# An antibody Fv against a DUF4286 protein

The target is a DUF4286 domain-containing protein from Bacteroidales. Its site is a face of β-strands, bordered by loops and a helical stretch.

Target sequence: MLIFNITYLVSDKVRAPWLTWVREQHIPFMLNSNYFTQPQLARVITSAEQEGTSFSVQFRVEDMRTLKLWNQEFSAEFKEECSRQFGSEVVFFTTVLDLIDHN

Starting Fv: VH: EVQLVESGPGLVKPSETLSLTCTVSRFSEGGYIYTWIRQPPGKGLEWIGGILGSGRTFYSSWAKSRVTISVDTSKNQFSLKLSSVTAADTAVYYCARPDDENSPSFLGLDLWGQGTLVTVSS VL: DIQMTQSPSSLSASVGDRVTITCQSIKSLIGMAAGWYQQKPGKAPKLLIYEFFYLESGVPSRFSGSGSGTDFTLTISSLQPEDFATYYCAGFDIENKLGTFGQGTKVEIK

Backbone model:
């Protein structure tokens, strides 16, 4: 079991509409692929003086093979969906975590 | 296909301001970070900071007090100003950005300028 | 700033060898992403791998990345003559909203 994490850097200008978008459009888009479950949205606690807020959006995915299948099928839309709404006000990167302990 | 070219004086006197411009053949409408990196002779890469097309900036902690990065999308340029330079600021300066055909990742700096050497000398 | 420590600082290897370079962050953060760059003397760095498993277009399949939160690895499965270069890891510290580079690993002919 893996965690697919997306870290968004969101400008103060678009923070509120981005939060609406992530809840109402982004998370449903990811879940609708049927590769992901258990969405989590969190604000990254920071001490930085630089502008903007960081958020973590996480999903469970069974294994790397499944994640690669999702990537082949959906990566073009995934890359574009945020940019289409927010342009350069939001950037992101992804990480994959191996879920070692879960109950 | 997207090209970046650094330009500016190769020699700067101590205590003055180092000023560089990166000309980009095409700016992207997406969330891509236009980045400055430097490399002192014989040393490693050092991240300076970056700017989004919106003007939002990100700086390393040492850069925050001395560096201003700005963008002019109408000229397809972003620039670096580094104040109060010393010999420690002698380096090759690179501009870089992600390719919008690949990943929007901040770490995906796949497009680089050739670099320009800036020497700080009296 | 967040520090990224590469290991080893240099290594000697022969053509055909399997080479492994590691990079550690002093922070264990979800927002710590990794990228790997290759640099030859007098040239700009070249992106090899970003976001731990995305291979840049045109990069040979002998290059692979792996890792989690604090530990990141670049592997060259069968070293080729053109792979003798300096390799840098890069990280992004989401807490401080800044990037950083490791100190580099020089791969030399044995």
């Amino acid at each position: 079991m893996l965690i697919f994490n997306i870290t968004y850097l969101v400008s103060d200008k678009v923070r509120a509409p981005w939060l609406t978008w992530v809840r109402e459009q982004h998370i449903p888009f990811m879940l609708n692929s049927n590769y992901f479950t258990q969405p989590q949205l969190a604000r990254v606690i920071t001490s930085a003086e630089q502008e903007g807020t960081s958020f973590s959006v996480q999903f469970r995915v069974e294994d790397m093979r499944t994640l690669k299948l999702w990537n082949q099928e959906f990566s073009a839309e995934f890359k574009e969906e945020c940019s289409r709404q927010f342009g350069s006000e939001v950037v992101f990167f992804t990480t994959v975590l191996d879920l070692i302990d879960h109950n | 296909e997207v090209q970046l070219v650094e330009s500016g004086p190769g020699l700067v006197k101590p205590s003055e301001t180092l000023s560089l411009t990166c000309t980009v053949s095409r700016f992207s409408e997406g969330g891509y970070i236009y980045t400055w990196i430097r490399q002192p002779p014989g040393k490693g890469l050092e991240w300076i900071g970056g700017i989004l097309g919106s003007g939002r900036t990100f700086y390393s902690s040492w850069a925050k007090s001395r560096v201003t990065i700005s963008v002019d999308t109408s000229k397809n340029q972003f620039s670096l100003k580094l104040s109060s330079v010393t010999a420690a600021d002698t380096a090759v300066y690179y501009c870089a950005r992600p390719d919008d055909e690949n990943s929007p990742s901040f770490l995906g700096l796949d497009l680089w300028g050739q670099g320009t050497l800036v020497t700080v000398s009296s | 700033d967040i520090q990224m420590t590469q290991s080893p600082s240099s290594l000697s290897a022969s053509v055909g060898d399997r080479v492994t370079i590691t990079c550690q962050s002093i922070k264990s953060l979800i927002g710590m992403a990794a990228g790997w760059y290759q640099q030859k003397p007098g040239k700009a760095p070249k992106l090899l791998i970003y976001e731990f498993f995305y291979l840049e277009s045109g990069v040979p399949s002998r290059f692979s990345g792996s890792g989690s939160g604090t530990d990141f690895t670049l592997t060259i499965s069968s070293l080729q003559p053109e792979d003798f270069a300096t390799y840098y890891c890069a990280g992004f510290d989401i807490e401080n909203k800044l990037g950083t580079f490791g100190q580099g690993t020089k791969v030399e002919i044995k």

Nothing here is measured: the structures are computed, and the effect of each replacement is inferred from those models. Numbering runs sequentially along each chain. Binder residues are marked VH or VL, and unmarked residues belong to the target.

## The strand face and Lys79

Design 1. VL Gly31 has no steady contact, while VL Lys97 packs on Gln50 and hydrogen-bonds to the Gly52 backbone. What does VL Gly31→His + VL Lys97→Arg do?

Prediction: The pair is expected to help and becomes the current lead. The histidine hydrogen-bonds to Thr7 and packs on Val44. The arginine keeps the lysine's contacts and adds Leu9 and the Glu51 backbone. Either added reach could explain the gain.

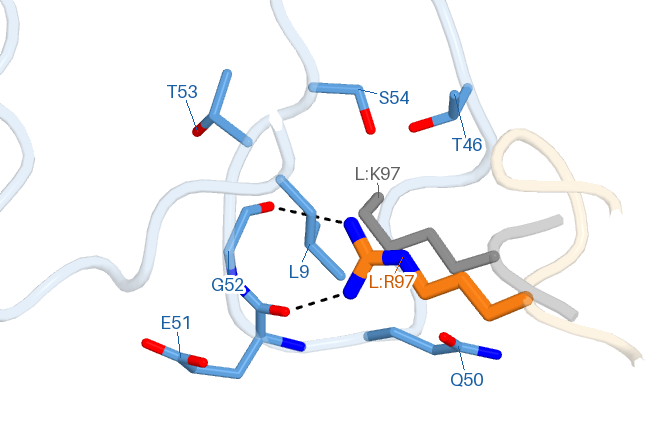
VL Lys97→Arg beside Leu9, Gln50, Glu51 and Gly52, with the old side chain gray, the new one orange and target residues blue. The close-ups each come from a single predicted structure, whose polar contacts are dashed; the text goes by what most predictions agree on, which may be fewer bonds.

Design 2. VH Ser103 makes a backbone hydrogen bond to Lys79, and VH Phe106 lies against Lys79, Val91 and Phe92. How does VH Ser103→Pro + VH Phe106→Leu fare?

Prediction: Predicted binding is weaker. The proline only grazes Lys79 and the leucine retains just Val91 and Phe92, so a looser hold on Lys79 may be responsible.

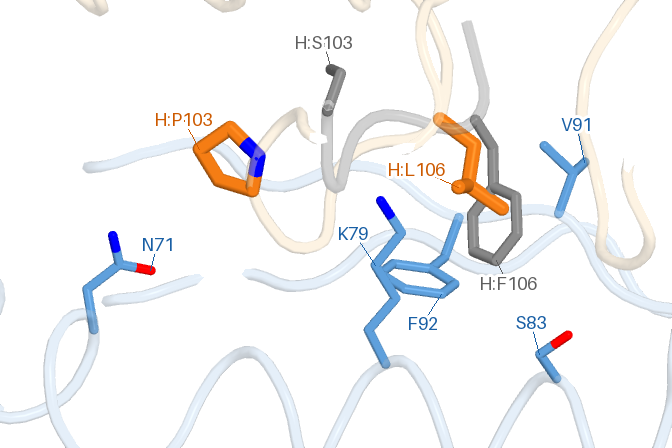
VH Phe106→Leu + VH Ser103→Pro near Lys79, Val91 and Phe92.

Design 3. VL Glu51 packs on Phe93 and hydrogen-bonds to Thr94 and its backbone; VL Phe52 rests on Thr95. What follows from VL Glu51→Tyr + VL Phe52→Leu?

Prediction: A large predicted loss, with no reliable placement of the Fv. Tyrosine probably cannot reproduce the carboxylate's hydrogen bonds, though the leucine may share the blame.

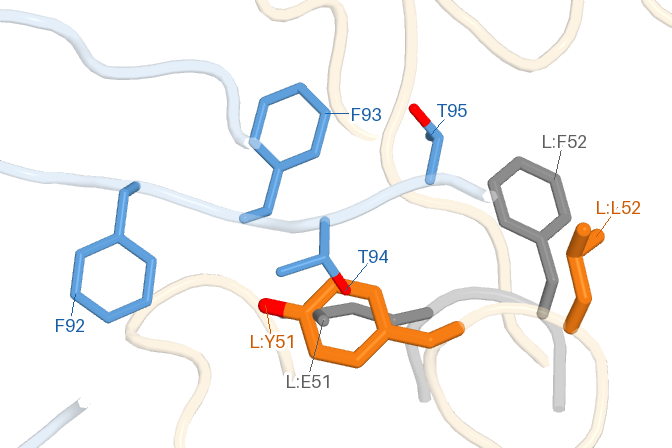
VL Glu51→Tyr + VL Phe52→Leu, overlaid on the earlier pose, beside Phe93, Thr94 and Thr95.

Design 4. VL Ala33 sits against Phe93, and VL Phe53 against Val96. What about VL Ala33→Arg + VL Phe53→Tyr?

Prediction: The calculation strongly disfavors this and finds no dependable binding geometry. A long, charged side chain may not fit where a methyl group meets Phe93.

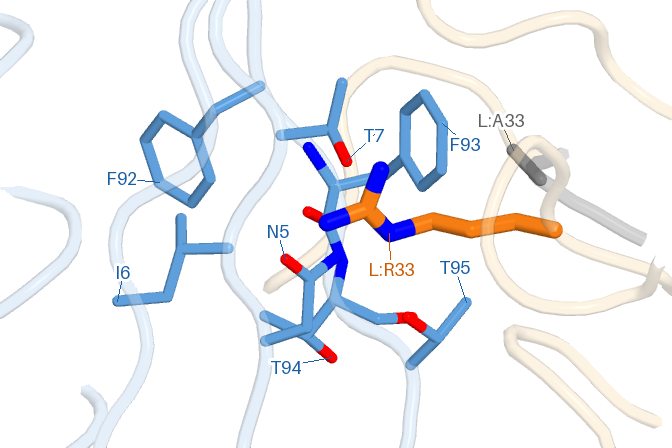
VL Ala33→Arg, overlaid on the earlier pose, near Thr7, Phe93 and Thr95.

Design 5. VH Tyr32 packs on and hydrogen-bonds to Lys79, VH Ser105 grazes it, and VL Ala33 meets Phe93. What comes of VH Tyr32→Leu + VH Ser105→Arg + VL Ala33→Asn?

Prediction: These are expected to hurt greatly, and the modelled complex is again uncertain. Both designs that enlarge VL Ala33 suffer, suggesting tight space, although neither isolates it.

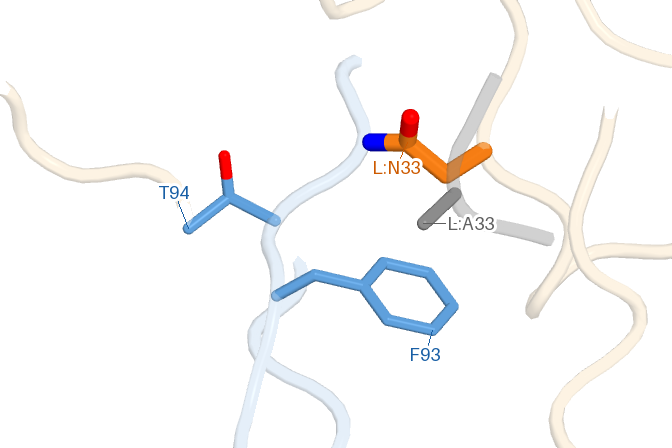
VL Ala33→Asn beside Phe93 and Thr94.

Design 6. VH Phe58 covers Leu9, and the VH Ser103 backbone bonds to Lys79. What does VH Phe58→Lys + VH Ser103→Gln do?

Prediction: Predicted binding is far weaker, with no trustworthy pose. Putting a charge against hydrophobic Leu9 is a plausible cause.

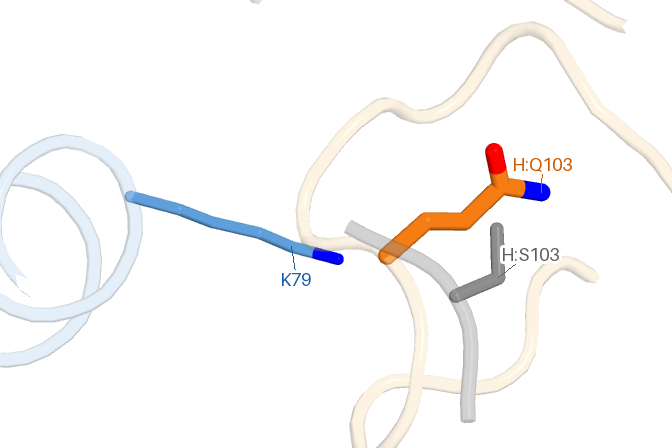
VH Ser103→Gln, overlaid on the earlier pose, beside Lys79.

## The helices and the rim of the site

Design 7. VH Ser103 has its backbone bond to Lys79, while VL Tyr54 only brushes Phe4, Asn71 and Thr94. How does VH Ser103→Pro + VL Tyr54→Trp fare?

Prediction: A large predicted gain makes this the current lead. The tryptophan spreads over Leu67, Lys68 and Asn71, and the proline packs on Lys79. Since the proline also appears in disfavored design 2, the broad indole ring is the likelier contributor.

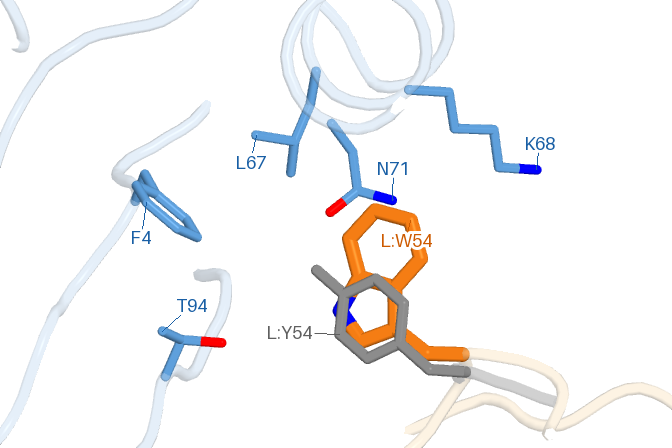
VL Tyr54→Trp near Leu67, Lys68 and Asn71.

Design 8. VH Arg56 packs on Leu9 and Ser11 and forms a salt bridge with Glu51; VH Asn102 skims Lys79. What follows from VH Arg56→Asp + VH Asn102→Lys?

Prediction: The pair is predicted to impair binding severely. The aspartate gives up the arginine's contacts and lies near Glu89, which probably repels it. The lysine finds no steady partner.

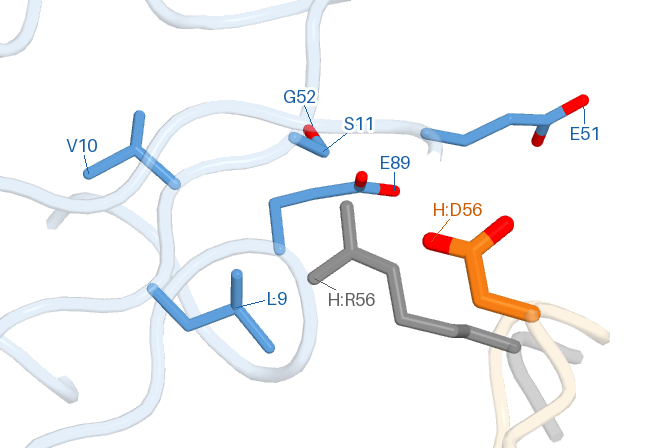
VH Arg56→Asp near Leu9, Ser11, Glu51 and Glu89.

Design 9. VH Gly30 lightly touches Ser83, Gly87 and Ser88, and VL Phe53 packs on Met64 and Val96. What about VH Gly30→Met + VL Phe53→Leu?

Prediction: The calculation disfavors it. The methionine reaches Glu80 and Ser83, but the leucine loses Met64 and VL Ile30 loses its backbone bond to Asn5. The added packing apparently does not compensate.

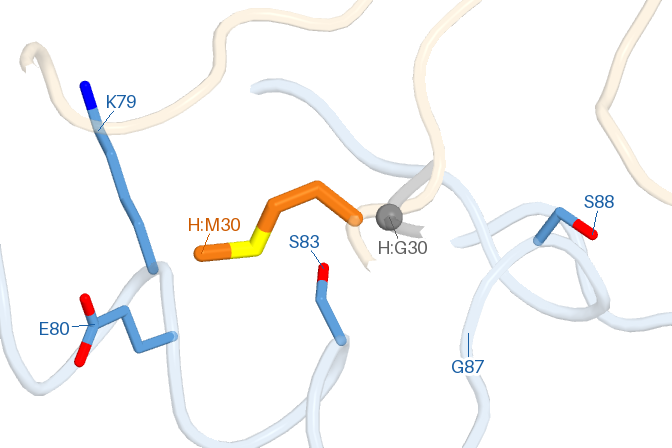
VH Gly30→Met beside Glu80 and Ser83.

Design 10. VH Leu52 rests on Val91, VL Phe53 on Met64 and Val96, and VL Ile94 on Thr7, Leu9 and Phe93. What comes of VH Leu52→Ala + VL Phe53→Val + VL Ile94→Asn?

Prediction: A predicted loss. The alanine and valine hardly reach the target, and the asparagine trades Leu9 for a hydrogen bond to Ser54. Reduced hydrophobic coverage is the likely cost.

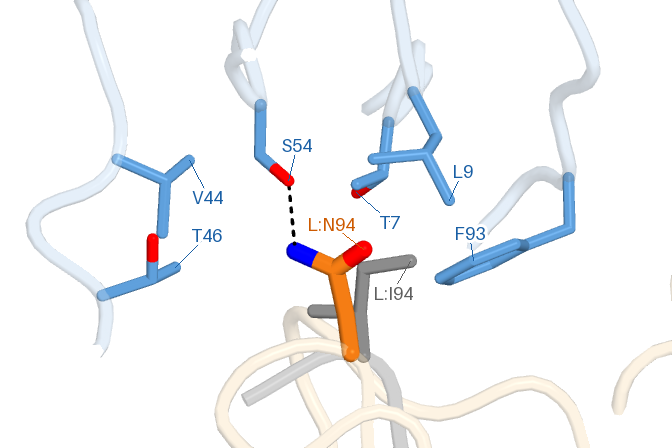
VL Ile94→Asn among Thr7, Leu9, Ser54 and Phe93.

Design 11. VL Trp54 covers Leu67, Lys68 and Asn71. VL Arg97 packs on Leu9 and Gln50 and hydrogen-bonds to Gln50 and the Glu51 and Gly52 backbone. What does VL Trp54→Tyr + VL Arg97→Leu do?

Prediction: Predicted binding is much weaker. The tyrosine engages only Asn71, and the leucine keeps the packing but cannot donate side-chain hydrogen bonds. Both changes may matter.

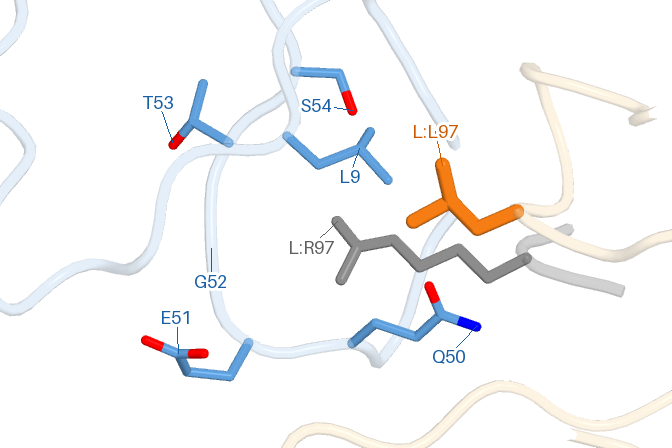
VL Arg97→Leu beside Leu9, Gln50, Glu51 and Gly52.

Design 12. VH Ser54 packs on Ser88 and bonds to it through its own backbone, VH Asp100 has no steady contact, and VL Leu29 grazes Thr95. How does VH Ser54→Leu + VH Asp100→Gly + VL Leu29→Tyr fare?

Prediction: The trio is expected to hurt badly. The tyrosine gains packing along Thr95, Val96 and Leu97, but the leucine leaves Ser88, and VH Phe58 and VH Phe106 lose Leu9 and Phe93 respectively. The VH loops may have shifted, perhaps helped by the flexible glycine.

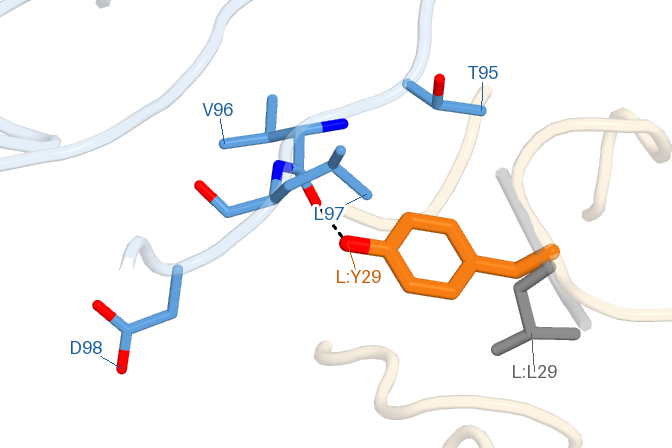
VL Leu29→Tyr along Thr95, Val96 and Leu97.

## Around Leu9 and Thr7

Design 13. VH Leu52 contacts Val91, VH Phe58 contacts Leu9, and VH Pro103 contacts Lys79. What follows from VH Leu52→Ile + VH Phe58→Ile + VH Pro103→Asn?

Prediction: These are predicted to impair binding. VH Ile52 keeps Val91 and the asparagine's backbone bonds to Lys79, but VH Ile58 no longer holds Leu9, perhaps because it is too short.

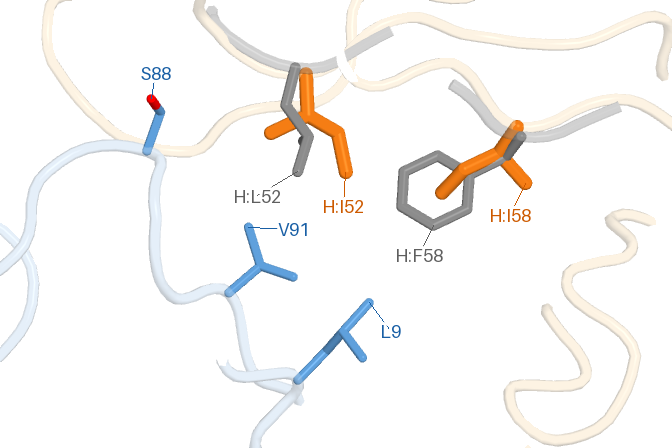
VH Leu52→Ile + VH Phe58→Ile near Leu9, Ser88 and Val91.

Design 14. VH Arg56 packs on Leu9 and Ser11 and pairs with Glu51, VH Ser105 has no steady contact, and VL Asn96 brushes Gln50. What about VH Arg56→Met + VH Ser105→Arg + VL Asn96→Thr?

Prediction: The calculation favors this design, which becomes the current lead. The methionine packs on Leu9, Ser11 and Glu51, so the salt bridge appears dispensable. The arginine and threonine make only glancing contact, while new hydrogen bonds join VH Ser54 to Ser88 and VL Glu95 to Gln50. No single replacement can be credited.

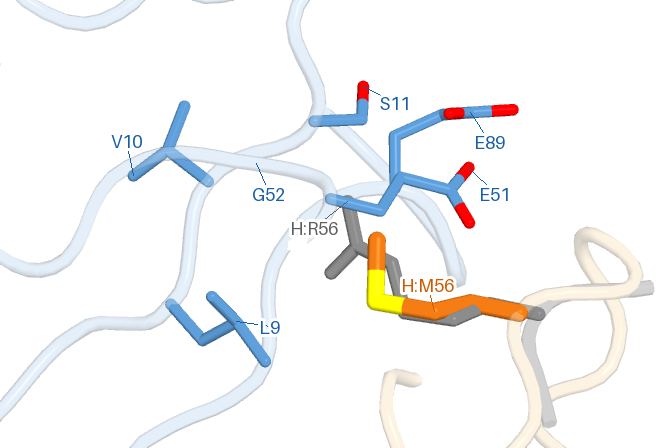
VH Arg56→Met beside Leu9, Ser11 and Glu51.

Design 15. VH Tyr32 skims Val91, VH Gly53 skims Ser88, and VH Phe58 covers Leu9. What comes of VH Tyr32→Glu + VH Gly53→Glu + VH Phe58→Leu?

Prediction: Predicted binding is weaker, despite a salt bridge from VH Glu32 to Lys79. VH Glu53 adds little, and the leucine loses Leu9, again suggesting that the aromatic ring matters.

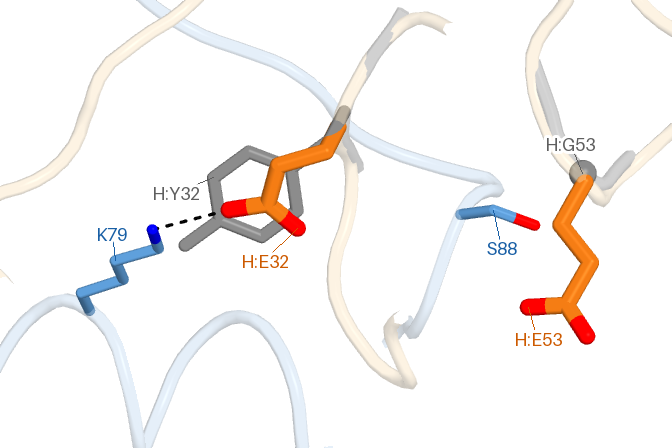
VH Tyr32→Glu + VH Gly53→Glu near Lys79 and Ser88.

Design 16. VL His31 hydrogen-bonds to Thr7 and packs on Val44, and VL Trp54 covers Leu67, Lys68 and Asn71. What does VL His31→Tyr + VL Trp54→Ile do?

Prediction: A predicted loss. The tyrosine keeps Val44 without the Thr7 bond, and the isoleucine makes no steady contact. Either could account for the drop.

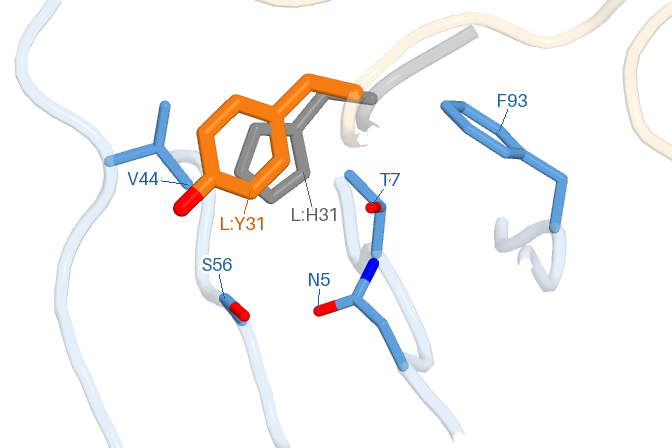
VL His31→Tyr near Thr7 and Val44.

## What this target wants

Design 14 is the best overall, with a confidently modelled interface and predicted binding far stronger than at the start. It carries VH Arg56→Met + VH Ser103→Pro + VH Ser105→Arg + VL Gly31→His + VL Tyr54→Trp + VL Asn96→Thr + VL Lys97→Arg.

Final Fv: VH: EVQLVESGPGLVKPSETLSLTCTVSRFSEGGYIYTWIRQPPGKGLEWIGGILGSGMTFYSSWAKSRVTISVDTSKNQFSLKLSSVTAADTAVYYCARPDDENPPRFLGLDLWGQGTLVTVSS VL: DIQMTQSPSSLSASVGDRVTITCQSIKSLIHMAAGWYQQKPGKAPKLLIYEFFWLESGVPSRFSGSGSGTDFTLTISSLQPEDFATYYCAGFDIETRLGTFGQGTKVEIK

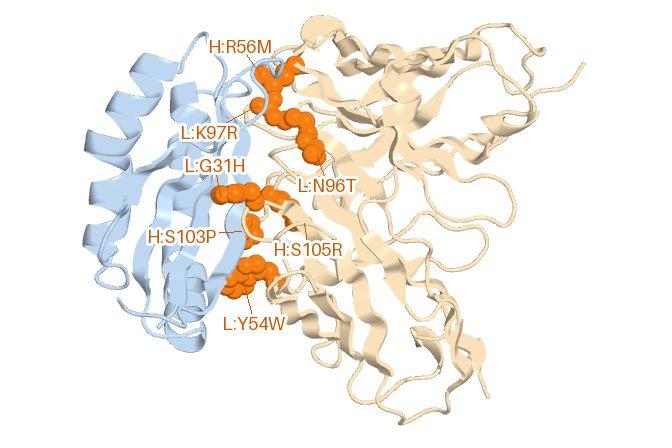
The final complex, with the target pale blue, the binder pale orange and side chains that differ from the start as orange spheres.

Every design combines replacements, so individual preferences remain inferences. The predictions favor hydrophobic coverage of Leu9, Val91, Phe93 and Val96 by VH Leu52, VH Phe58, VH Phe106, VL Phe53 and VL Ile94, with small VL Ala33 against Phe93. They also favor a broad ring at VL 54 for the helix and a long side chain without negative charge at VH 56. The favored polar anchors are VL His31 at Thr7, VL Glu51 at Thr94, VL Arg97 at the Glu51 backbone and VH Ser54 at Ser88.

The calculations argue against enlarging VL Ala33, shrinking the aromatic contacts, placing an acid at VH 56 near Glu89, and trading these anchors for extra contacts at the rim.